User: The target is the putative Se/S carrier protein-like domain-containing protein from Clostridiaceae.

Target sequence: MKNMPEEESYYIAVFESKNHALQTYQHLEGLNLQQFQIIATPCKIKAGCSYSIRFDALEDLDVLIRETKRVHKKIASVYYVERTNRIRSFKKIKII

Starting nanobody sequence: EVQLVESGGGLVQAGGSLRLSCVASGISDTFLLAAWYRQPPGNERDWVATIKISRTRYADSVKGRFTVSRDNAKNTLYLQMNSLEPEDTATYYCWDVLNGIWGQGTLVTVSS

The two are predicted to dock like this:
């Protein structure tokens, strides 16, 4: 049966501020790290307009953490996002 | 209380094999999205492998040598490590990503 809804999963990193997200993204762009995307922070996570960084593979989390530290910015939280049948679920993940 | 407990670490000669186990207690539906990480002595944590439902991904340095698997009946995540090399020496951690739980780590030492 091929009527199953498409499944999409990814990660988003929410930063301490909009400026932290934008400056970190500019740094990643300067390194040609194309696996990272700047997005609007979903309203279900944080009220108000802000930016977050999306990535699709768990292995890129350590790259993001390292590069964020190098530019003296701070990630506030990371979420696993899964979208099934137009419904998005957000699960905060615990980073060690 | 929810816990992950790794076991199977130890001292092994280069070229040898070990199987690590990560047993979950206190929850159901474990290891739907899970990962193995390792931390070599004095170095940063490295990603080793991810399993999501039935799909697996591996770090380039371990492809063809390591295999992650899951036994749902036993709530256990496994890491089969073959053709071990001294650079595989590290503390290995399992992570149940969706349940937000890390294990305590098990030390693997590979000698020449």
């Amino acid at each position: 049966m091929k009527n199953m809804p498409e499944e999409e999963s990814y990660y988003i990193a929410v930063f301490e501020s909009k400026n932290h997200a934008l400056q970190t993204y500019q740094h990643l762009e300067g390194l040609n790290l194309q696996q990272f995307q700047i997005i609007a922070t979903p309203c279900k996570i944080k009220a108000g307009c802000s930016y977050s960084i999306r990535f699709d593979a768990l292995e890129d989390l350590d790259v993001l953490i390292r590069e964020t530290k190098r530019v003296h910015k701070k990630i506030a939280s990371v979420y696993y996002v899964e979208r099934t049948n137009r419904i998005r679920s957000f699960k905060k993940i615990k980073i060690i | 209380e929810v816990q992950l407990v790794e076991s199977g670490g130890g001292l092994v000669q280069a070229g040898g094999s070990l199987r690590l186990s990560c047993v979950a207690s206190g929850i159901s539906d474990t290891f739907l999205l899970a990962a193995w990480y390792r931390q070599p002595p004095g170095n940063e944590r490295d990603w080793v492998a991810t399993i999501k439902i039935s799909r697996t991904r591996y770090a380039d340095s371990v492809k063809g040598r390591f295999t992650v698997s899951r036994d749902n009946a036993k709530n256990t995540l496994y890491l089969q490590m073959n053709s071990l090399e001294p650079e595989d020496t590290a503390t290995y951690y399992c992570w149940d990503v969706l349940n937000g739980i890390w294990g305590q780590g098990t030390l693997v030492t590979v000698s020449s």

Every structure and binding effect here is computed, and none is measured.

The first step combines Arg57→Asn and Trp95→Asp in the binder. What happens?

Model: Arg57 in CDR2 forms a salt bridge with target Glu59, and Trp95 in CDR3 rests against target Leu58 and Ile93. The variant is inferior by the score, so the starting design remains the reference, the best design so far. The model cannot place it reliably. Losing the charge pair or putting a carboxylate beside hydrophobic residues could each be responsible.

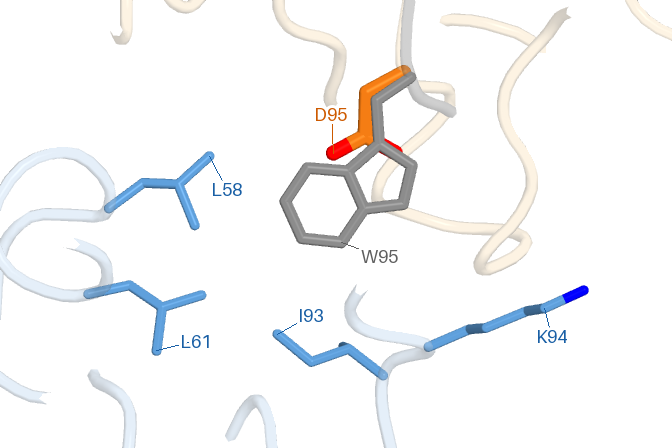
Trp95→Asp overlaid on the earlier pose, with the old side chain gray, the new one orange, and target Leu58, Leu61, Ile93 and Lys94 blue. The close-ups each come from a single predicted structure, whose polar contacts are dashed; the description keeps to bonds found in a majority of the models.

User: What about Leu32→Asn?

Model: Leu32, in CDR1, has no stable contact with the target. The substitution makes the design more likely to bind, by the model, and it becomes the reference. Asn32 has no stable contact either, so the contacts do not explain the gain.

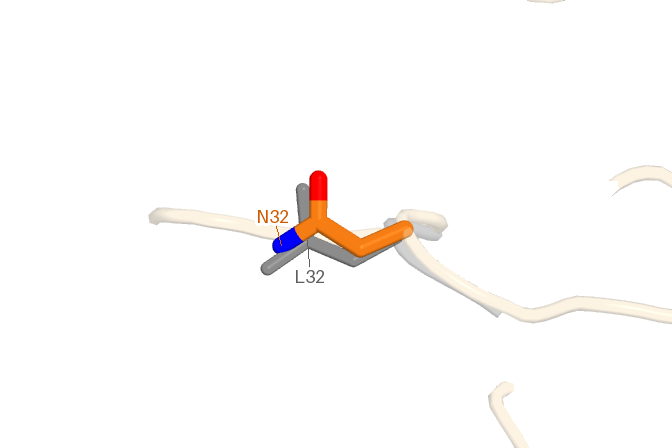
Leu32→Asn, with no target residue near enough to draw.

User: How does Gly100→Ser fare?

Model: Gly100 in CDR3 only grazes target Lys94. Serine is superior by the score and is kept. It lies against Lys94 and hydrogen-bonds to its backbone, which probably helps anchor CDR3 along the target's C-terminal stretch.

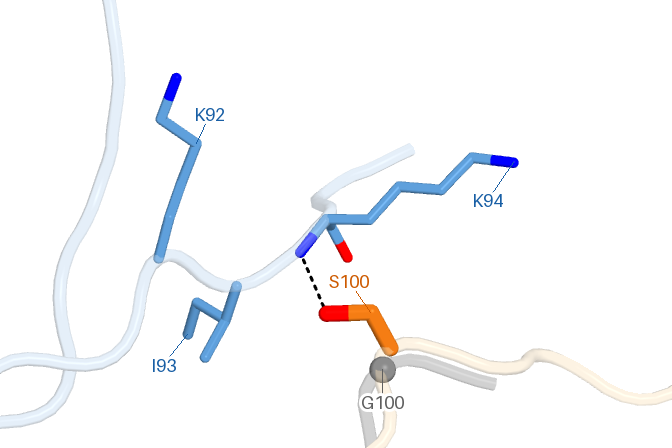
Gly100→Ser beside target Lys92, Ile93 and Lys94.

User: And Trp95→Gly?

Model: In the current reference, Trp95 touches target Leu58, Leu61, Ile93 and Ile95. By the model, the glycine variant is more likely to bind, and it is carried forward. Gly95 makes no lasting contact, but the binder's framework gains some: Tyr37 and Arg45 meet target Ile95, and Tyr93 meets target Ile96. Removing the bulky indole may let the target's tail settle against the framework.

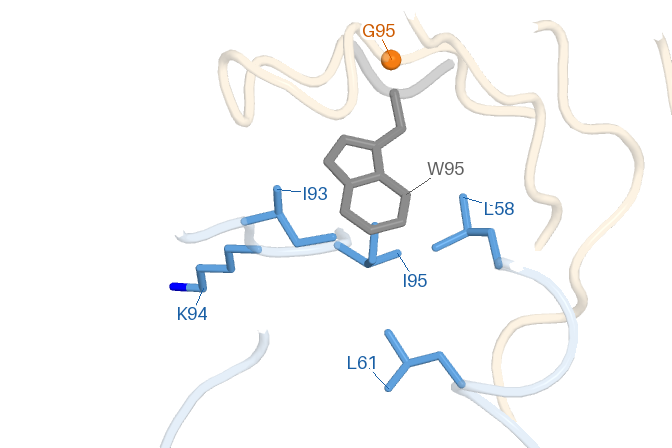
Trp95→Gly among target Leu58, Leu61, Ile93, Lys94 and Ile95.

User: What does Val97→Asp do?

Model: Val97 in CDR3 sits against target Leu58 and Ile93. This design is far inferior by the score, so valine stays. No dependable pose emerges, plausibly because aspartate would have to shed water beside hydrocarbon side chains that cannot offset its charge.

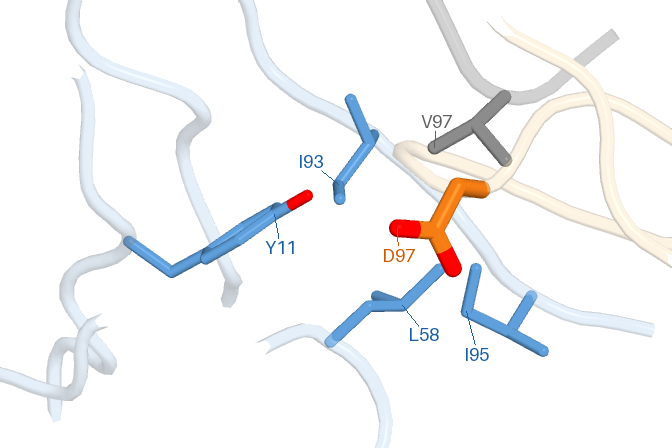
Val97→Asp overlaid on the earlier pose, with target Tyr11, Leu58, Ile93 and Ile95.

User: What follows from Lys52→Met?

Model: Lys52 in CDR2 hydrogen-bonds to target Ser9 and Tyr80. The model rates the variant less likely to bind, and the reference stands. Met52 finds no steady partner. Methionine has a similar reach but lacks the amino group, which suggests that lysine's polar tip is what matters.

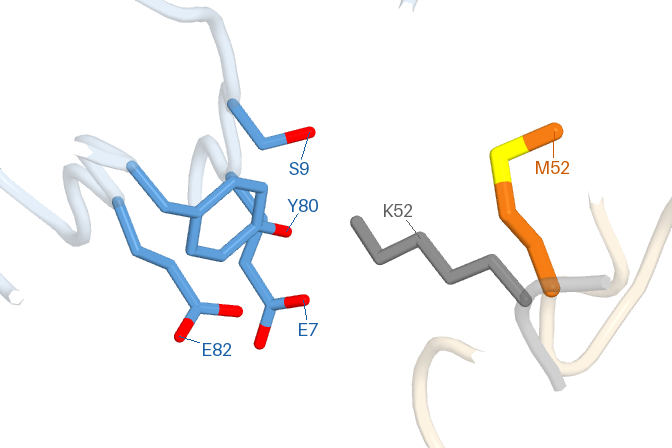
Lys52→Met near target Glu7, Ser9, Tyr80 and Glu82.

User: How about Ser100→Tyr?

Model: Ser100 hydrogen-bonds to the backbone of target Lys94. The two designs are about level by the score, and serine is retained. Tyr100 leans on target Ile93 and Ile95, and the pose shifts. Binder Glu44 gains a salt bridge with target Arg66, while binder Leu98 touches target Lys91 and pairs backbone to backbone with target Lys94. Meanwhile, binder Tyr37 and Arg45 leave target Ile95, and Arg45 loses its hydrogen bond to the backbone of target Ile96. The gains and losses seem to cancel.

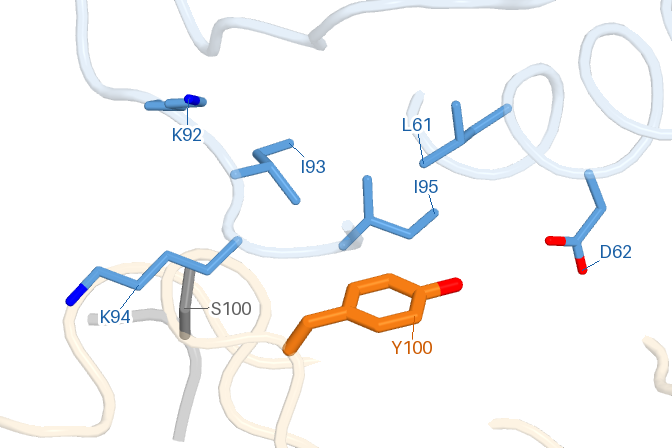
Ser100→Tyr with target Leu61, Asp62 and Lys92 through Ile95.

User: What happens with Thr50→Tyr and Ser54→His together?

Model: Both lie in CDR2, where Thr50 brushes target Leu58 and Glu59 and Ser54 has no stable contact. The pair is inferior by the score and is dropped. Tyr50 presses on Leu58 and hydrogen-bonds to Glu59, while His54 stays unengaged. However, binder Leu33 loses target Tyr80, and binder Val97 loses target Ile93. Those losses may outweigh the new contacts, though neither substitution can be singled out.

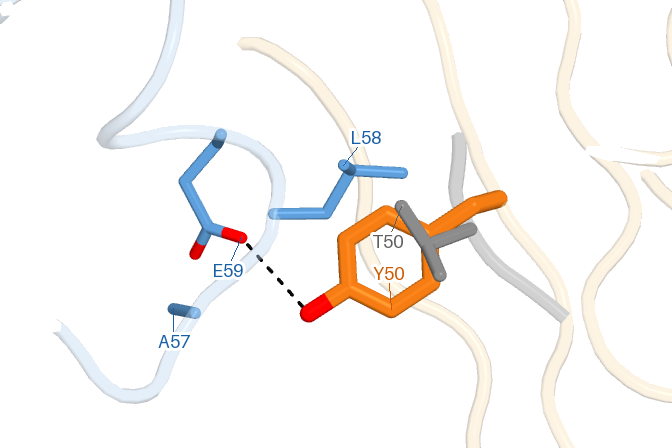
Thr50→Tyr beside target Ala57, Leu58 and Glu59.

User: And Lys52→Phe?

Model: This replaces the lysine that bonds to target Ser9 and Tyr80. The result is far less likely to bind, by the model, so lysine stays. The complex cannot be modelled with confidence. A rigid phenyl ring cannot supply those hydrogen bonds and may also crowd this polar site.

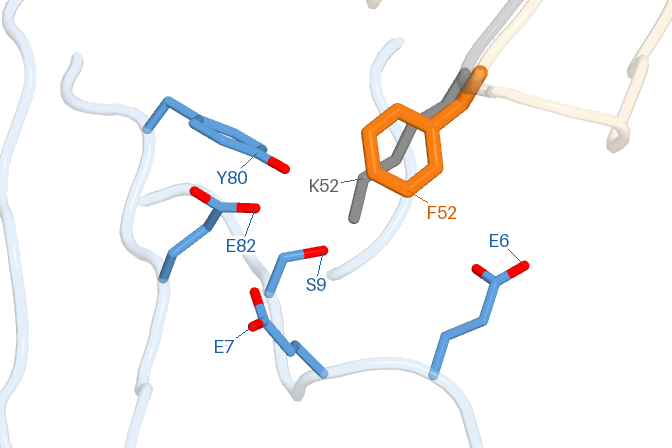
Lys52→Phe overlaid on the earlier pose, with target Glu6, Glu7, Ser9, Tyr80 and Glu82.

User: What about Ser54→Val?

Model: Ser54 has no consistent partner on the target. By the score, valine is inferior, and it is not adopted. Val54 also lacks a partner, although binder Trp47 gains a backbone hydrogen bond to target Asp62. These contacts leave the decline unexplained.

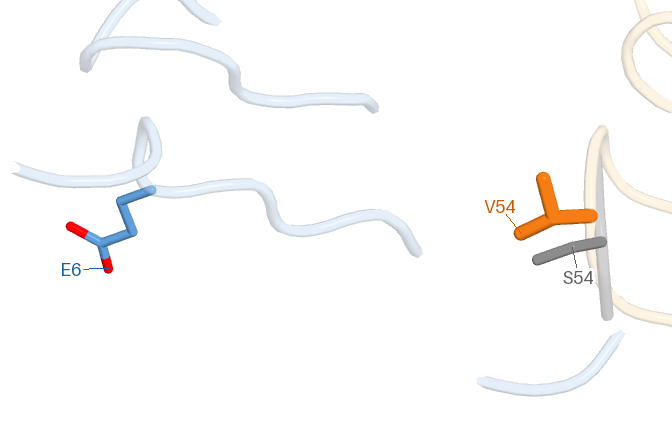
Ser54→Val near target Glu6.

User: How does Leu33→Asp turn out?

Model: Leu33 in CDR1 lies against target Tyr80. The model finds this variant much less likely to bind, and the reference is unchanged. Its placement is uncertain. A short, charged side chain is probably a poor replacement for leucine's nonpolar surface against the aromatic ring.

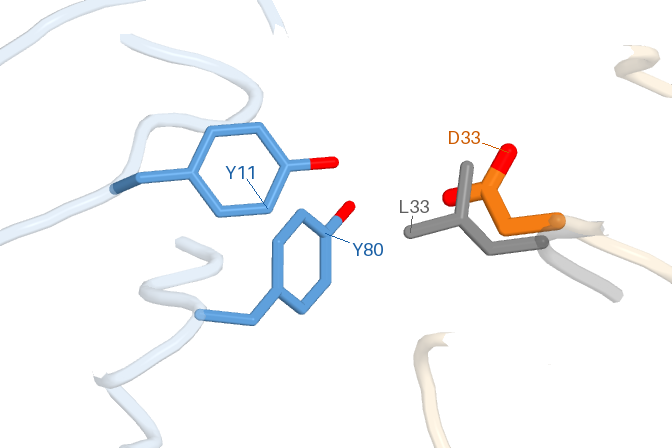
Leu33→Asp beside target Tyr11 and Tyr80.

User: And Ser54→Arg?

Model: Again, the serine holds no steady contact. The variant is about as likely to bind as the reference, by the model, and Ser54 remains. Arg54 forms no lasting contact either, so its added charge apparently goes unused.

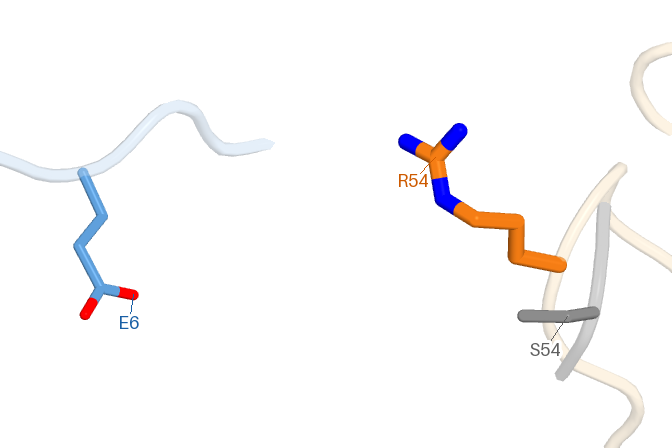
Ser54→Arg near target Glu6.

User: What comes of pairing Arg57→Lys with Leu98→Pro?

Model: Arg57 forms the salt bridge with target Glu59. Leu98 in CDR3 touches target Tyr80 and makes a backbone hydrogen bond to target Lys91. This step is superior by the score and gives the new reference. Lys57 keeps the bridge and also lies against Glu59, while Pro98 keeps the Tyr80 contact without the hydrogen bond. Binder Tyr37 gains target Leu58, binder Arg45 moves its hydrogen bond from the backbone of target Ile96 to that of Ile95, and binder Val97 loses target Ile93. A closer fit by lysine or a loop stiffened by proline could help, but the step does not separate them.

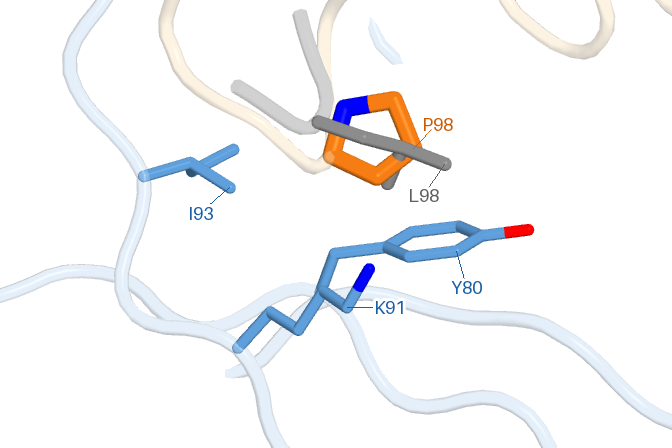
Leu98→Pro with target Tyr80, Lys91 and Ile93.

User: What about Pro98→Asn with Asn99→Ser?

Model: Pro98 rests on target Tyr80, and its CDR3 neighbor Asn99 hydrogen-bonds to target Lys91. By the score the pair is far inferior, and neither is kept. No trustworthy pose results. Lost nonpolar contact, a looser loop or serine's shorter reach might contribute.

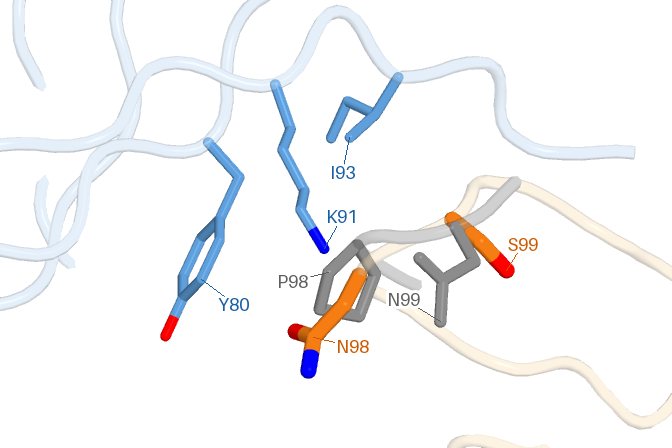
Pro98→Asn and Asn99→Ser overlaid on the earlier pose, with target Tyr80, Lys91 and Ile93.

User: How does Lys52→Val fare?

Model: In this reference, Lys52 hydrogen-bonds to target Ser9. Valine leaves the design far less likely to bind, by the model, and is discarded. The prediction settles on no clear arrangement. As with methionine and phenylalanine, the likely cause is the missing amino group.

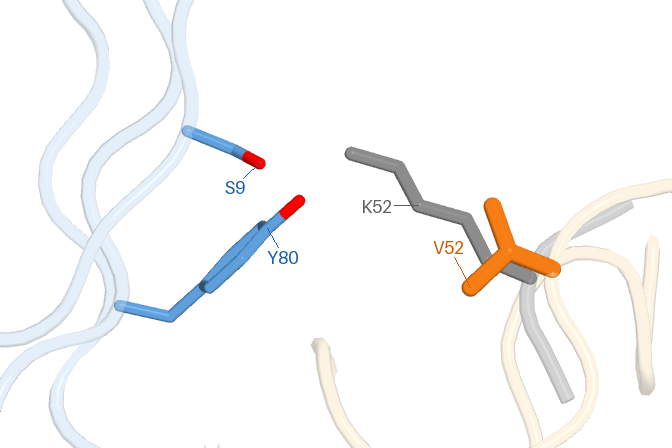
Lys52→Val overlaid on the earlier pose, with target Ser9 and Tyr80.

User: What does Ala35→Asn do?

Model: Ala35 in CDR1 lightly touches target Leu58. The variant is inferior by a wide margin in the score, so alanine stays. It has no reliable pose, perhaps because a larger, polar amide fits badly in a tight space beside leucine.

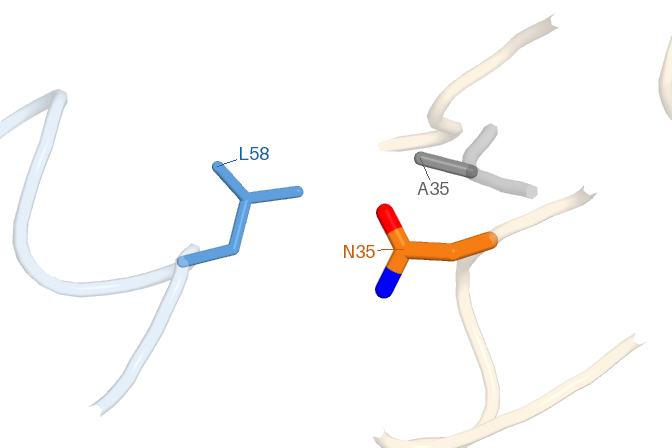
Ala35→Asn beside target Leu58.

User: And Lys57→Asn with Ser100→Gly?

Model: Lys57 lies against target Glu59 in a salt bridge, and Ser100 bonds to the backbone of target Lys94. By the model, this design is far less likely to bind, and the reference holds. Asn57 and Gly100 only skim those partners, though binder Arg45 gains contact with target Ile96. Glycine was already inferior to serine on its own, and losing the bridge probably adds to the cost.

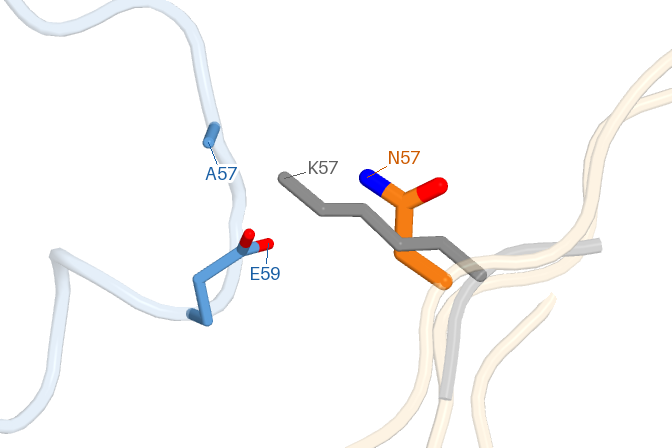
Lys57→Asn near target Ala57 and Glu59.

User: Which design is best overall?

Model: It carries Leu32→Asn, Arg57→Lys, Trp95→Gly, Leu98→Pro and Gly100→Ser. It is far superior to the start by the score, and its interface is predicted with confidence.

Final sequence: EVQLVESGGGLVQAGGSLRLSCVASGISDTFNLAAWYRQPPGNERDWVATIKISRTKYADSVKGRFTVSRDNAKNTLYLQMNSLEPEDTATYYCGDVPNSIWGQGTLVTVSS

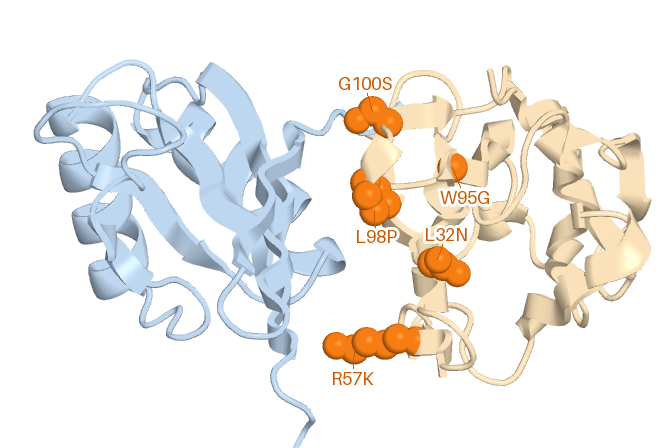
The whole final complex, with the target pale blue, the binder pale orange and the side chains that differ from the start as orange spheres.

User: What does this target want from a binder?

Model: The predictions favor nonpolar side chains on the target's hydrophobic surfaces: binder Leu33 and Pro98 on target Tyr80, and binder Val97 on target Leu58. They favor glycine over tryptophan at binder position 95, with framework Tyr37, Arg45, Tyr93 and Trp102 gathered around the target's terminal Ile95 and Ile96.

They also favor positive charges facing the target's acidic helix, with binder Lys57 at Glu59, which binder Trp47 also touches, and binder Arg45 at Asp62. Hydrogen bonds run from binder Lys52 to target Ser9, from binder Asn99 to target Lys91, and from binder Ser100 and Trp102 to the backbone of target Lys94.

In the binder, the predictions disfavor aspartate at 33 or 97, asparagine at 35, and nonpolar replacements for Lys52. None of the substitutions tried at 54 brings a predicted gain.